Student: A proline at the start of a helix sits amid the site on this target, a PqqD family protein from Rothia kristinae.

The target sequence is: MSTEHASEEVPLPPFRVSPRTAWVDSRAQAQLCYVARPPEVGPQTLTGPGRALWLSWADGEPFDAGVRRLAREYGAPVQTVAADAEALARQLLDLGLLEPLGEPEMPGRD

The starting nanobody is: QLQLVESGGGLVQAGGSMRLSCAASGTILFYYMGWHRQAPGKQRELVARIFRDDTAYDDSVKGRFTISRDNTKNTVYLQMNSLKVEDTAVYYCAAFSPFSPVRSLDDFQYWGQGTQVTVSS

Here is the predicted structure of the unmutated complex.
């Protein structure tokens, strides 16, 4: 039994697309979603199921509902899509493109 | 970690055809897959990419190369027709997860070791 097991998994908090995130969904030939939070986070590209998840979250769809819908669309196990969606959400939270819900902002902050 | 192994390279005469294969160590269903190439002294460049039924090609290979995939064998193919001496390069299979933000669709995460394609005049 290893004693150096890292605590790699923090529960995914409830979250939203940050109001500071600039994004556009391009439906041209590649169907890409570009997301940024200038000046700190330059443009990132989301495509395929990553784009679909971003649009789901921007529209306010509950996490589990979006995962189940996407798993159906791709013909994939729900658990696999859920793990990938969580990994994406954590990356976007780390970048500040998504932000946690439930932590109030300090009064007087602009 | 997804591992990728290319095969099918070799020597071919100009005007000939060749098919490259890329075997993946796991399911590729959710991955963007691509072929890149690197000629001696040049930078590596995207040749073709595929996600589900969506394909894209570099202008220099359009109409001559076809990327395809077999999800049941976790394998991606590059059919190369009408080969030119300029197509001589090491060809790399690459992949990225569409569940990751990337700076561009050329920003691949997993790479094979490459297979040499040599087109003689």
């Amino acid at each position: 039994m290893s004693t150096e097991h890292a605590s790699e998994e923090v529960p995914l908090p409830p979250f939203r697309v940050s109001p500071r995130t600039a994004w556009v969904d391009s439906r041209a030939q590649a169907q890409l979603c570009y997301v940024a939070r200038p000046p700190e986070v330059g443009p990132q590209t989301l495509t395929g199921p990553g784009r679909a998840l971003w649009l789901s979250w921007a529209d306010g769809e509950p996490f589990d509902a979006g995962v189940r819908r996407l798993a159906r669309e791709y013909g994939a196990p729900v658990q696999t899509v859920a793990a990938d969606a969580e990994a994406l959400a954590r990356q976007l939270l780390d970048l500040g493109l998504l932000e946690p819900l439930g932590e109030p902002e300090m009064p007087g902050r602009d | 970690q997804l591992q990728l192994v290319e095969s099918g390279g070799g020597l071919v005469q100009a005007g000939g055809s060749m098919r490259l294969s890329c075997a993946a160590s796991g399911t590729i269903l959710f991955y963007y897959m691509g072929w890149h190439r690197q000629a001696p002294g040049k930078q590596r460049e995207l040749v073709a990419r595929i996600f589900r039924d969506d394909t894209a090609y570099d202008d220099s290979v359009k109409g001559r190369f076809t990327i395809s995939r077999d999800n049941t064998k976790n394998t991606v193919y590059l059919q190369m027709n009408s080969l030119k001496v300029e197509d001589t390069a090491v060809y790399y299979c690459a992949a990225f997860s569409p569940f990751s933000p990337v700076r561009s669709l050329d920003d691949f995460q997993y790479w094979g070791q490459g297979t040499q394609v040599t087109v003689s005049s």

How do they meet?

Tutor: That proline, Pro49, touches the binder's Phe51 in CDR2 and Pro98 and Phe99 in CDR3. CDR3 also pairs with a target strand at Thr45. Numbering is sequential along each chain, without an antibody scheme. All structures and binding outcomes here are computed, not measured.

Student: The first round is F99Y+V102S, in CDR3. Phe99 rests against target Pro49, Leu53 and Asp84, while Val102 shares a backbone hydrogen bond with target Thr45. Does the modelled complex tighten or loosen?

Tutor: It loosens greatly, with no reliable binding arrangement. The added hydroxyl may suit Phe99's largely nonpolar surroundings poorly, but either substitution could be responsible.

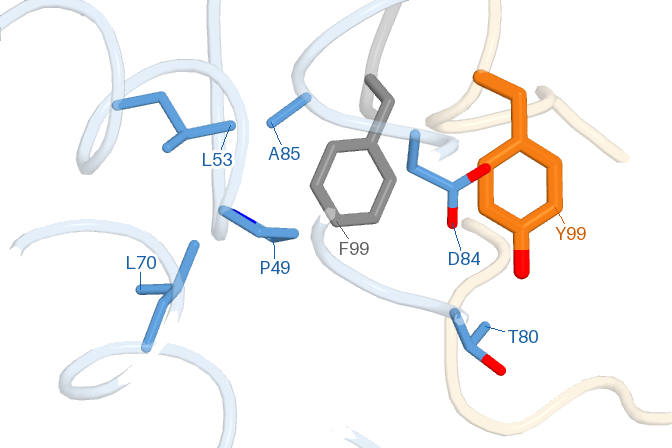
F99Y overlaid on the earlier pose near target Pro49, Leu53 and Asp84, with the old side chain gray, the new orange and target residues blue. Dashes in these pictures mark polar contacts in a single prediction; only those that persist from model to model count as bonds in the text.

Student: Any benefit from V102R alone, at that backbone link to target Thr45?

Tutor: Yes, a predicted benefit, making this the best design so far. Arg102 keeps the link, and both it and binder Arg103 add backbone hydrogen bonds to Thr45. Binder Pro101 trades target Leu92 for Leu88. Better strand pairing seems likelier than a charge effect, since no salt bridge appears.

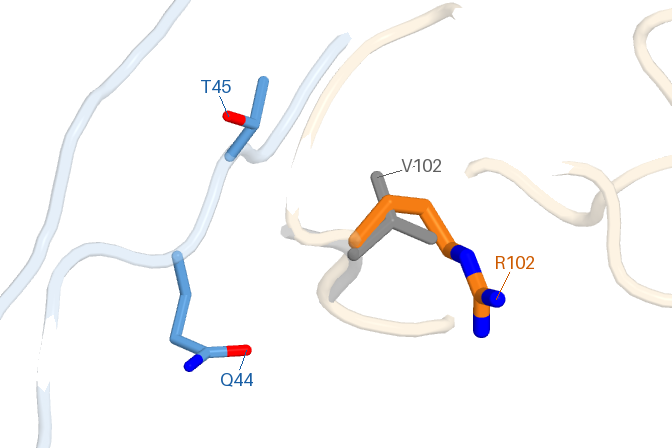
V102R beside target Gln44 and Thr45.

Student: With Arg102 carried forward, D54R reverses a CDR2 charge that has no lasting target contact. Stronger or weaker?

Tutor: Neither; predicted binding is comparable, so Asp54 stays. Arginine finds no partner either, which may explain the indifference. Binder Pro101 regains target Leu92 while losing Leu46 and Leu88.

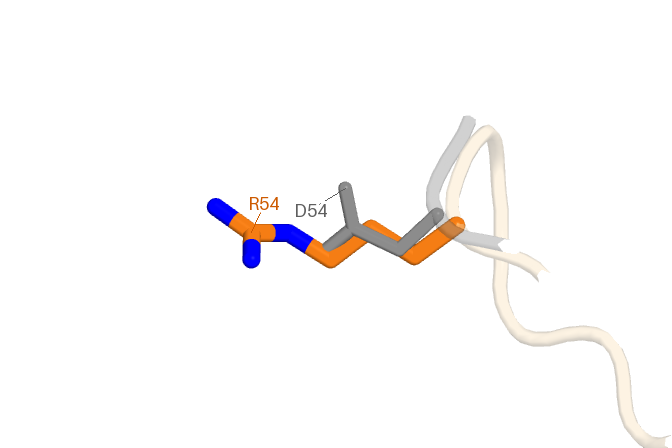
D54R, with no target residue near enough to draw.

Student: In CDR3, Ser100 hydrogen-bonds to target Gln91, and Pro101 nestles among target Gln44, Leu46, Leu88 and Gln91. My budget covers only improvements. Does S100T+P101S qualify?

Tutor: It doesn't; predicted binding falls sharply, and the nanobody's placement becomes uncertain. Serine probably lacks the rigidity and nonpolar surface that proline supplies, though threonine's extra methyl could also interfere.

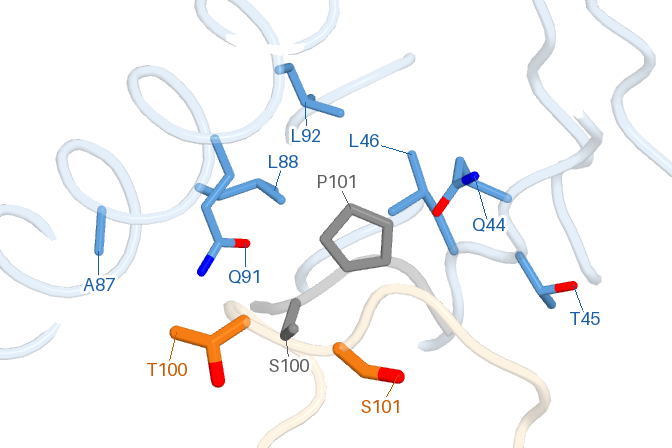
S100T+P101S near target Gln44, Leu46, Leu88 and Gln91.

Student: Binder Pro98 touches target Thr47 and Pro49 and shares a backbone hydrogen bond with Gly50. Does P98L hold the target more firmly?

Tutor: No, about as firmly in the model, so it is set aside. Leucine keeps Pro49 and the Gly50 bond. Binder Phe99 gains target Leu70 and Ala85, but binder Tyr32 loses Thr47 and binder Phe51 loses Pro49. These shifts may cancel.

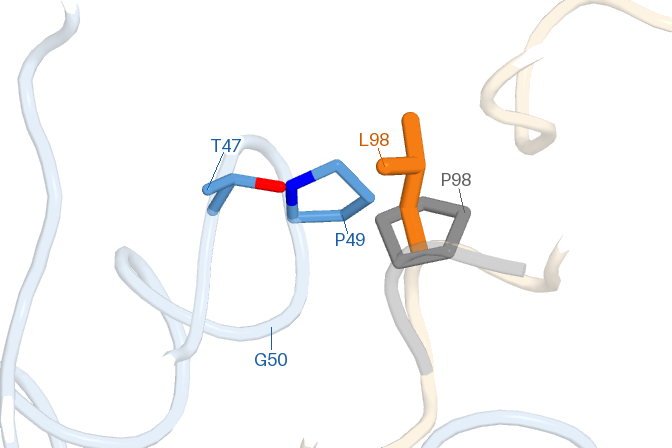
P98L beside target Thr47, Pro49 and Gly50.

Student: Any penalty from P101Q, replacing the ring that lies among the target's glutamines and leucines?

Tutor: Yes, a large predicted penalty, with no dependable pose. This isolates position 101 and suggests that a flexible, polar side chain cannot replace proline's compact fit or its restraint on the loop.

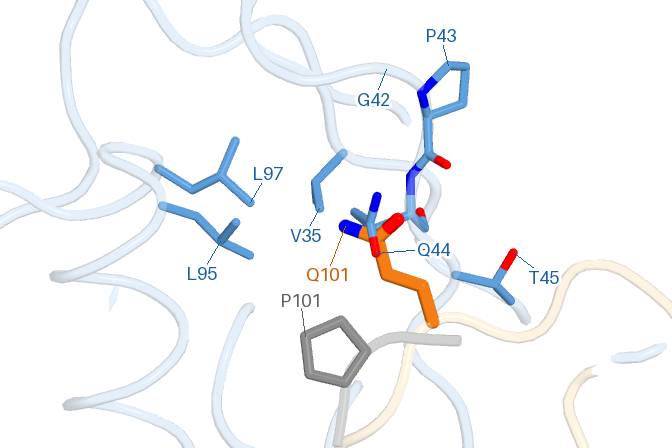
P101Q overlaid on the earlier pose near target Pro43, Gln44 and Leu95.

Student: Leu29 in CDR1 leans on target Ala76. Does L29S tighten or loosen the complex?

Tutor: The modelled complex loosens drastically and has no clear arrangement. That small contact hardly explains so much; perhaps leucine also supports the shape of CDR1.

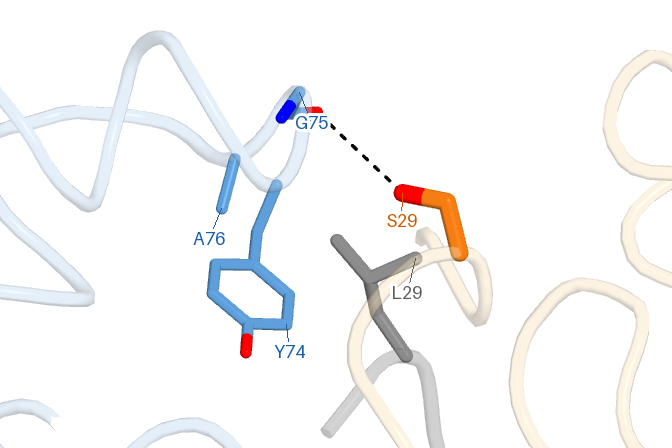
L29S near target Tyr74, Gly75 and Ala76.

Student: Binder Pro98 meets target Thr47, Pro49 and Gly50, while binder Ser104 grazes Thr45. Any benefit from P98E+S104T?

Tutor: None; it's a predicted liability. Glu98 keeps Pro49 but loses Thr47 and the Gly50 bond, and Thr104 has no stable contact. Binder Tyr32 and Phe51 also lose Thr47 and Pro49, respectively. P98L tolerates those side losses, so the missing backbone bond is a plausible cause, although S104T may contribute.

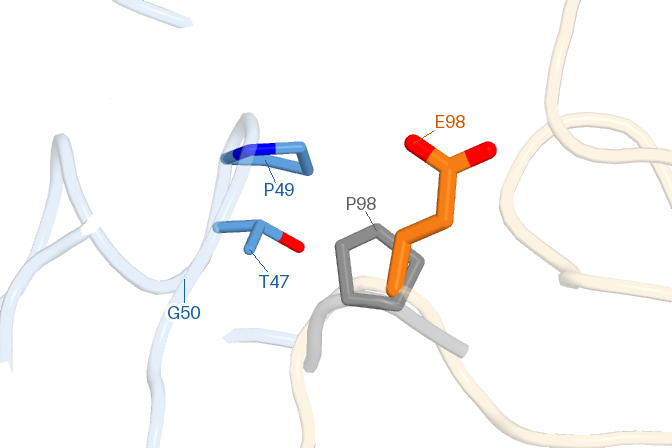
P98E beside target Thr47, Pro49 and Gly50.

Student: In CDR3, Arg102 pairs with target Thr45, and Leu105 covers target Leu32 and Thr47. Would R102P+L105P give a stronger or weaker binder?

Tutor: Far weaker, by prediction, with no convincing pose. Proline has no backbone amide hydrogen to donate and restricts the chain's shape, so these substitutions probably disrupt strand pairing. Their effects cannot be separated.

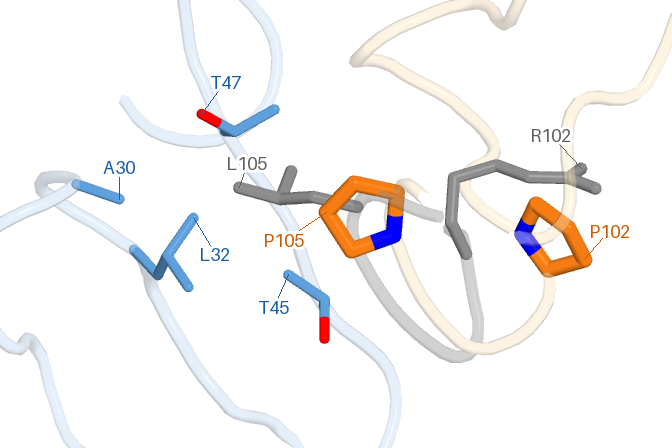
R102P+L105P overlaid on the earlier pose near target Leu32, Thr45 and Thr47.

Student: Does P98Q+F99H earn a place in my budget? Both original residues touch target Pro49, and their backbones bond to target Gly50 and Gln91, respectively.

Tutor: No, expected binding drops steeply, leaving no trustworthy contacts to inspect. Making both side chains more polar may spoil the nonpolar fit around target Pro49 and Leu53.

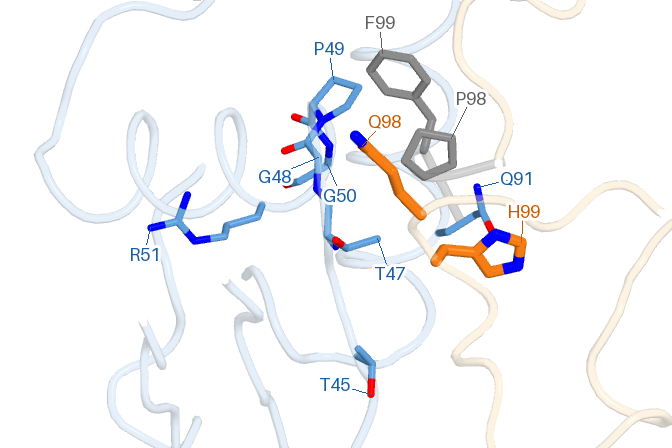
P98Q+F99H overlaid on the earlier pose near target Pro49, Gly50 and Gln91.

Student: Arg52 in CDR2 lies against target Tyr74 and hydrogen-bonds to its backbone, while binder Arg102 holds Thr45. Does R52L+R102Q bind more firmly?

Tutor: No, less firmly in the prediction. Leu52 still touches Tyr74, but its side chain cannot hydrogen-bond. Gln102 keeps the basic backbone pairing, yet the extra Thr45 bonds from binder positions 102 and 103 disappear. Either loss could matter.

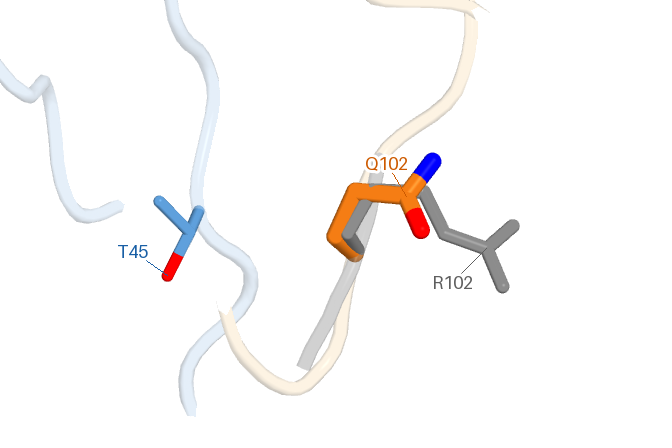
R102Q beside target Thr45.

Student: Phe30 in CDR1 fits among target Pro49, Tyr74, Ala76 and Val81, and binder Phe99 against Pro49, Leu53 and Asp84. Any penalty from F30M+F99L?

Tutor: Yes, a severe computed penalty, and the pose is unresolved. Both replacements are hydrophobic, which suggests that at least one position needs the size or flatness of an aromatic ring.

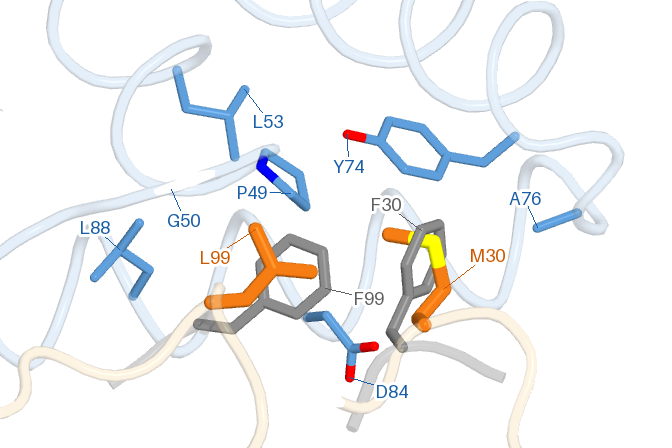
F30M+F99L near target Pro49, Leu53, Tyr74 and Asp84.

Student: R52I+R102N changes the arginines at target Tyr74 and Thr45 again. Tighter or looser?

Tutor: Much looser in the model. Ile52 touches Tyr74 without the hydrogen bond. Asn102 keeps the Thr45 pairing and even bonds to target Gln44, but binder Tyr32 loses Thr47 and binder Phe99 loses its Gln91 bond. Local gains apparently fail to offset losses across the interface.

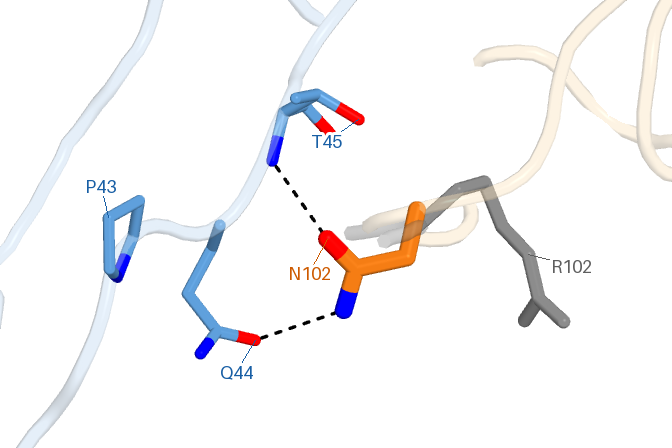
R102N beside target Pro43, Gln44 and Thr45.

Student: Thr55 and Ala56 in CDR2 make no consistent target contact. Any benefit from T55I+A56Y?

Tutor: Yes, a predicted benefit, and both join Arg102 in the best design so far. Neither new residue steadily touches the target, and binder Pro98 loses target Thr47, so the contacts don't explain the gain.

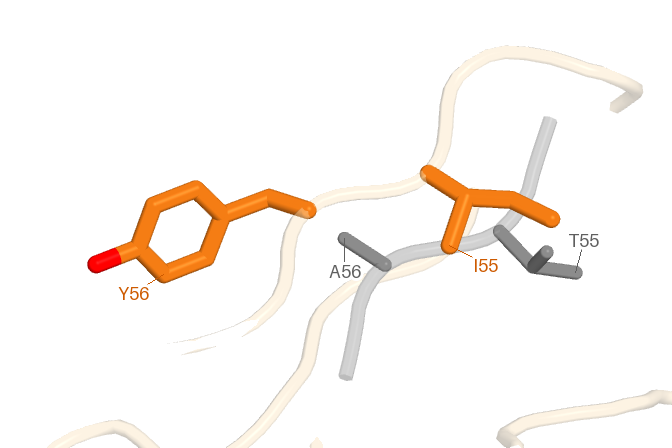
T55I+A56Y, with no target residue near enough to draw.

Student: Tyr32 in CDR1 rests on target Thr47 and hydrogen-bonds to it and to the Gly48 backbone. Binder Pro98 now meets Pro49 and Gly50. Is Y32M+P98L stronger or weaker?

Tutor: Stronger, as modelled, and both are carried forward. Met32 only brushes Thr47, while Leu98 settles against it and retains Pro49 and the Gly50 bond. Binder Phe96 loses Thr47, and binder Pro101 loses Leu88. Methionine may leave room for leucine, but P98L alone is neutral in an earlier background and Y32M is untested alone, so credit goes to the pair.

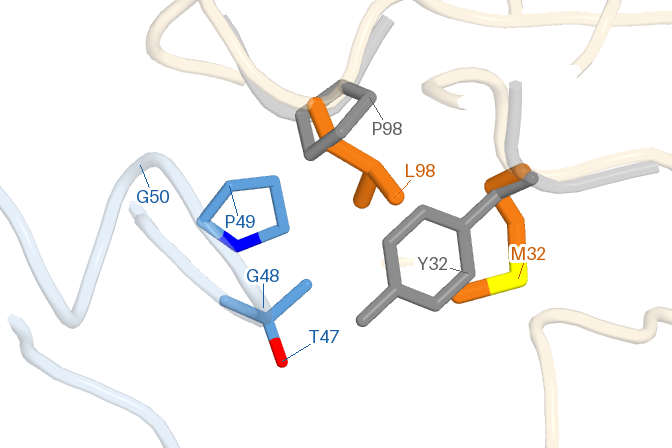
Y32M+P98L near target Thr47, Gly48, Pro49 and Gly50.

Student: Binder Phe30 sits by target Pro49, Tyr74, Ala76 and Val81, and binder Leu105 on target Leu32 and Thr47. Does F30P+L105F qualify for my budget?

Tutor: It doesn't; predicted binding plunges, with no credible placement. Proline may leave the aromatic site unfilled and bend CDR1, while phenylalanine could crowd position 105.

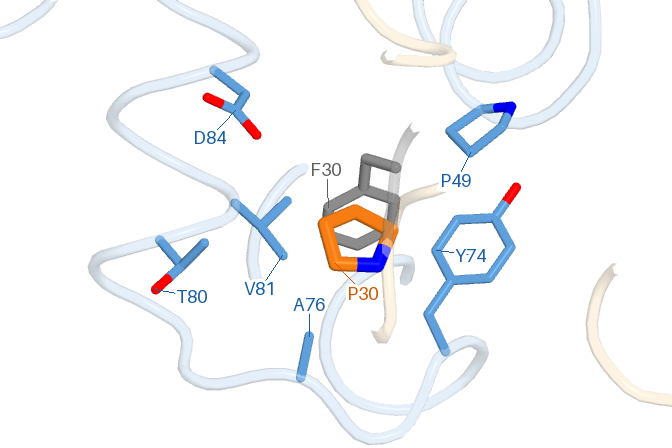
F30P near target Pro49, Tyr74, Ala76 and Val81.

Student: F30Y adds just a hydroxyl to the ring in that same site. Is the target held more firmly?

Tutor: No, less firmly in the model. Tyr30 keeps target Ala76 but loses Pro49, Tyr74 and Val81. The hydroxyl probably lacks room or a polar partner, displacing the ring.

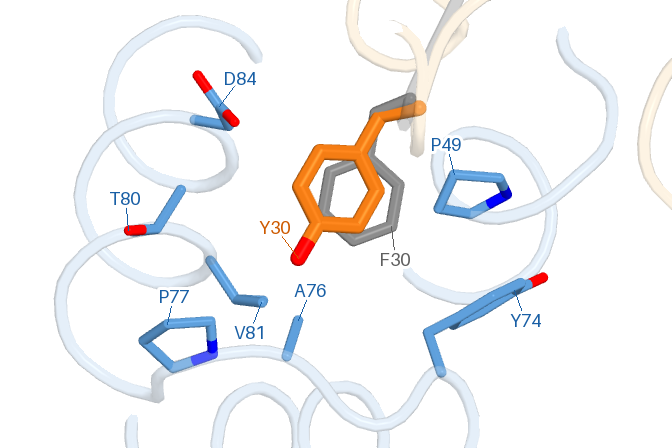
F30Y near target Pro49, Tyr74, Ala76 and Val81.

Student: Binder Leu98 contacts target Thr47, Pro49 and Gly50, and binder Pro101 contacts Gln44, Gln91 and Leu92. Any penalty from L98D+P101E?

Tutor: Yes, a heavy predicted penalty, with no well-defined complex. Burying carboxylates where nonpolar side chains sat is probably costly, and losing proline may also slacken the loop.

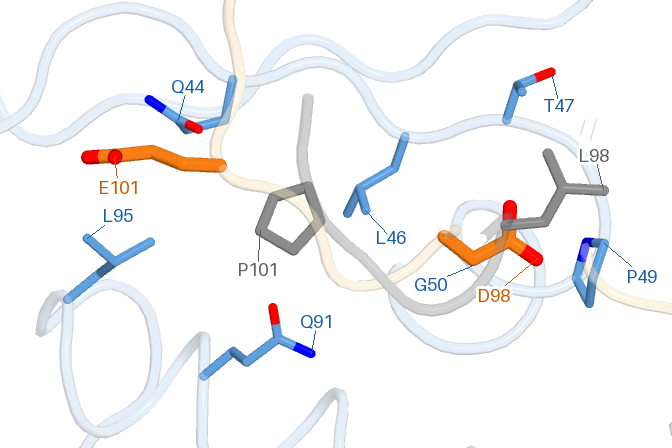
L98D+P101E overlaid on the earlier pose near target Gln44, Thr47, Pro49 and Gln91.

Student: Which design is best overall?

Tutor: The one carrying Y32M+T55I+A56Y+P98L+V102R. It is predicted to bind far better than the start, with a confidently modelled interface.

Its sequence is: QLQLVESGGGLVQAGGSMRLSCAASGTILFYMMGWHRQAPGKQRELVARIFRDDIYYDDSVKGRFTISRDNTKNTVYLQMNSLKVEDTAVYYCAAFSLFSPRRSLDDFQYWGQGTQVTVSS

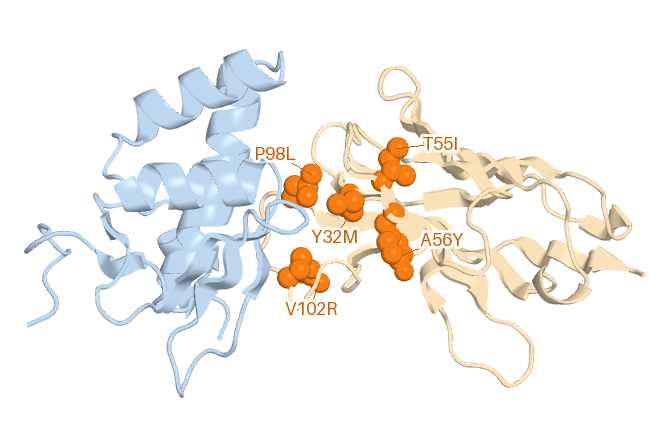
The final complex, with the target pale blue, the binder pale orange and side chains that differ from the start as orange spheres.

Student: What does this target want from a binder?

Tutor: The predictions favor nonpolar side chains around target Pro49 and Tyr74, supplied by binder Phe30 and Phe51, with binder Arg52 also lying on Tyr74. Binder Phe99 reaches from Pro49 to target Leu53, Leu70, Asp84 and Leu88. Binder Leu98, paired with Met32, covers target Thr47 and Pro49 while keeping the Gly50 backbone bond.

Further along CDR3, the favored design has Ser100 bonding to target Gln91, compact Pro101 against target Gln44, Gln91 and Leu92, and Leu105 on target Leu32 and Thr47. The backbones of binder Arg102 and Arg103 hold target Thr45. The predictions also favor keeping binder Leu29 and the pair Ile55 and Tyr56, for less clear reasons.

They disfavor a hydroxyl on Phe30 and polar replacements for Leu29 or Pro101. With less certainty about individual causes, they also argue against acids at position 98, replacing Phe99, swapping out Arg52 and Arg102 together, and adding prolines where CDR3 runs along the target strand.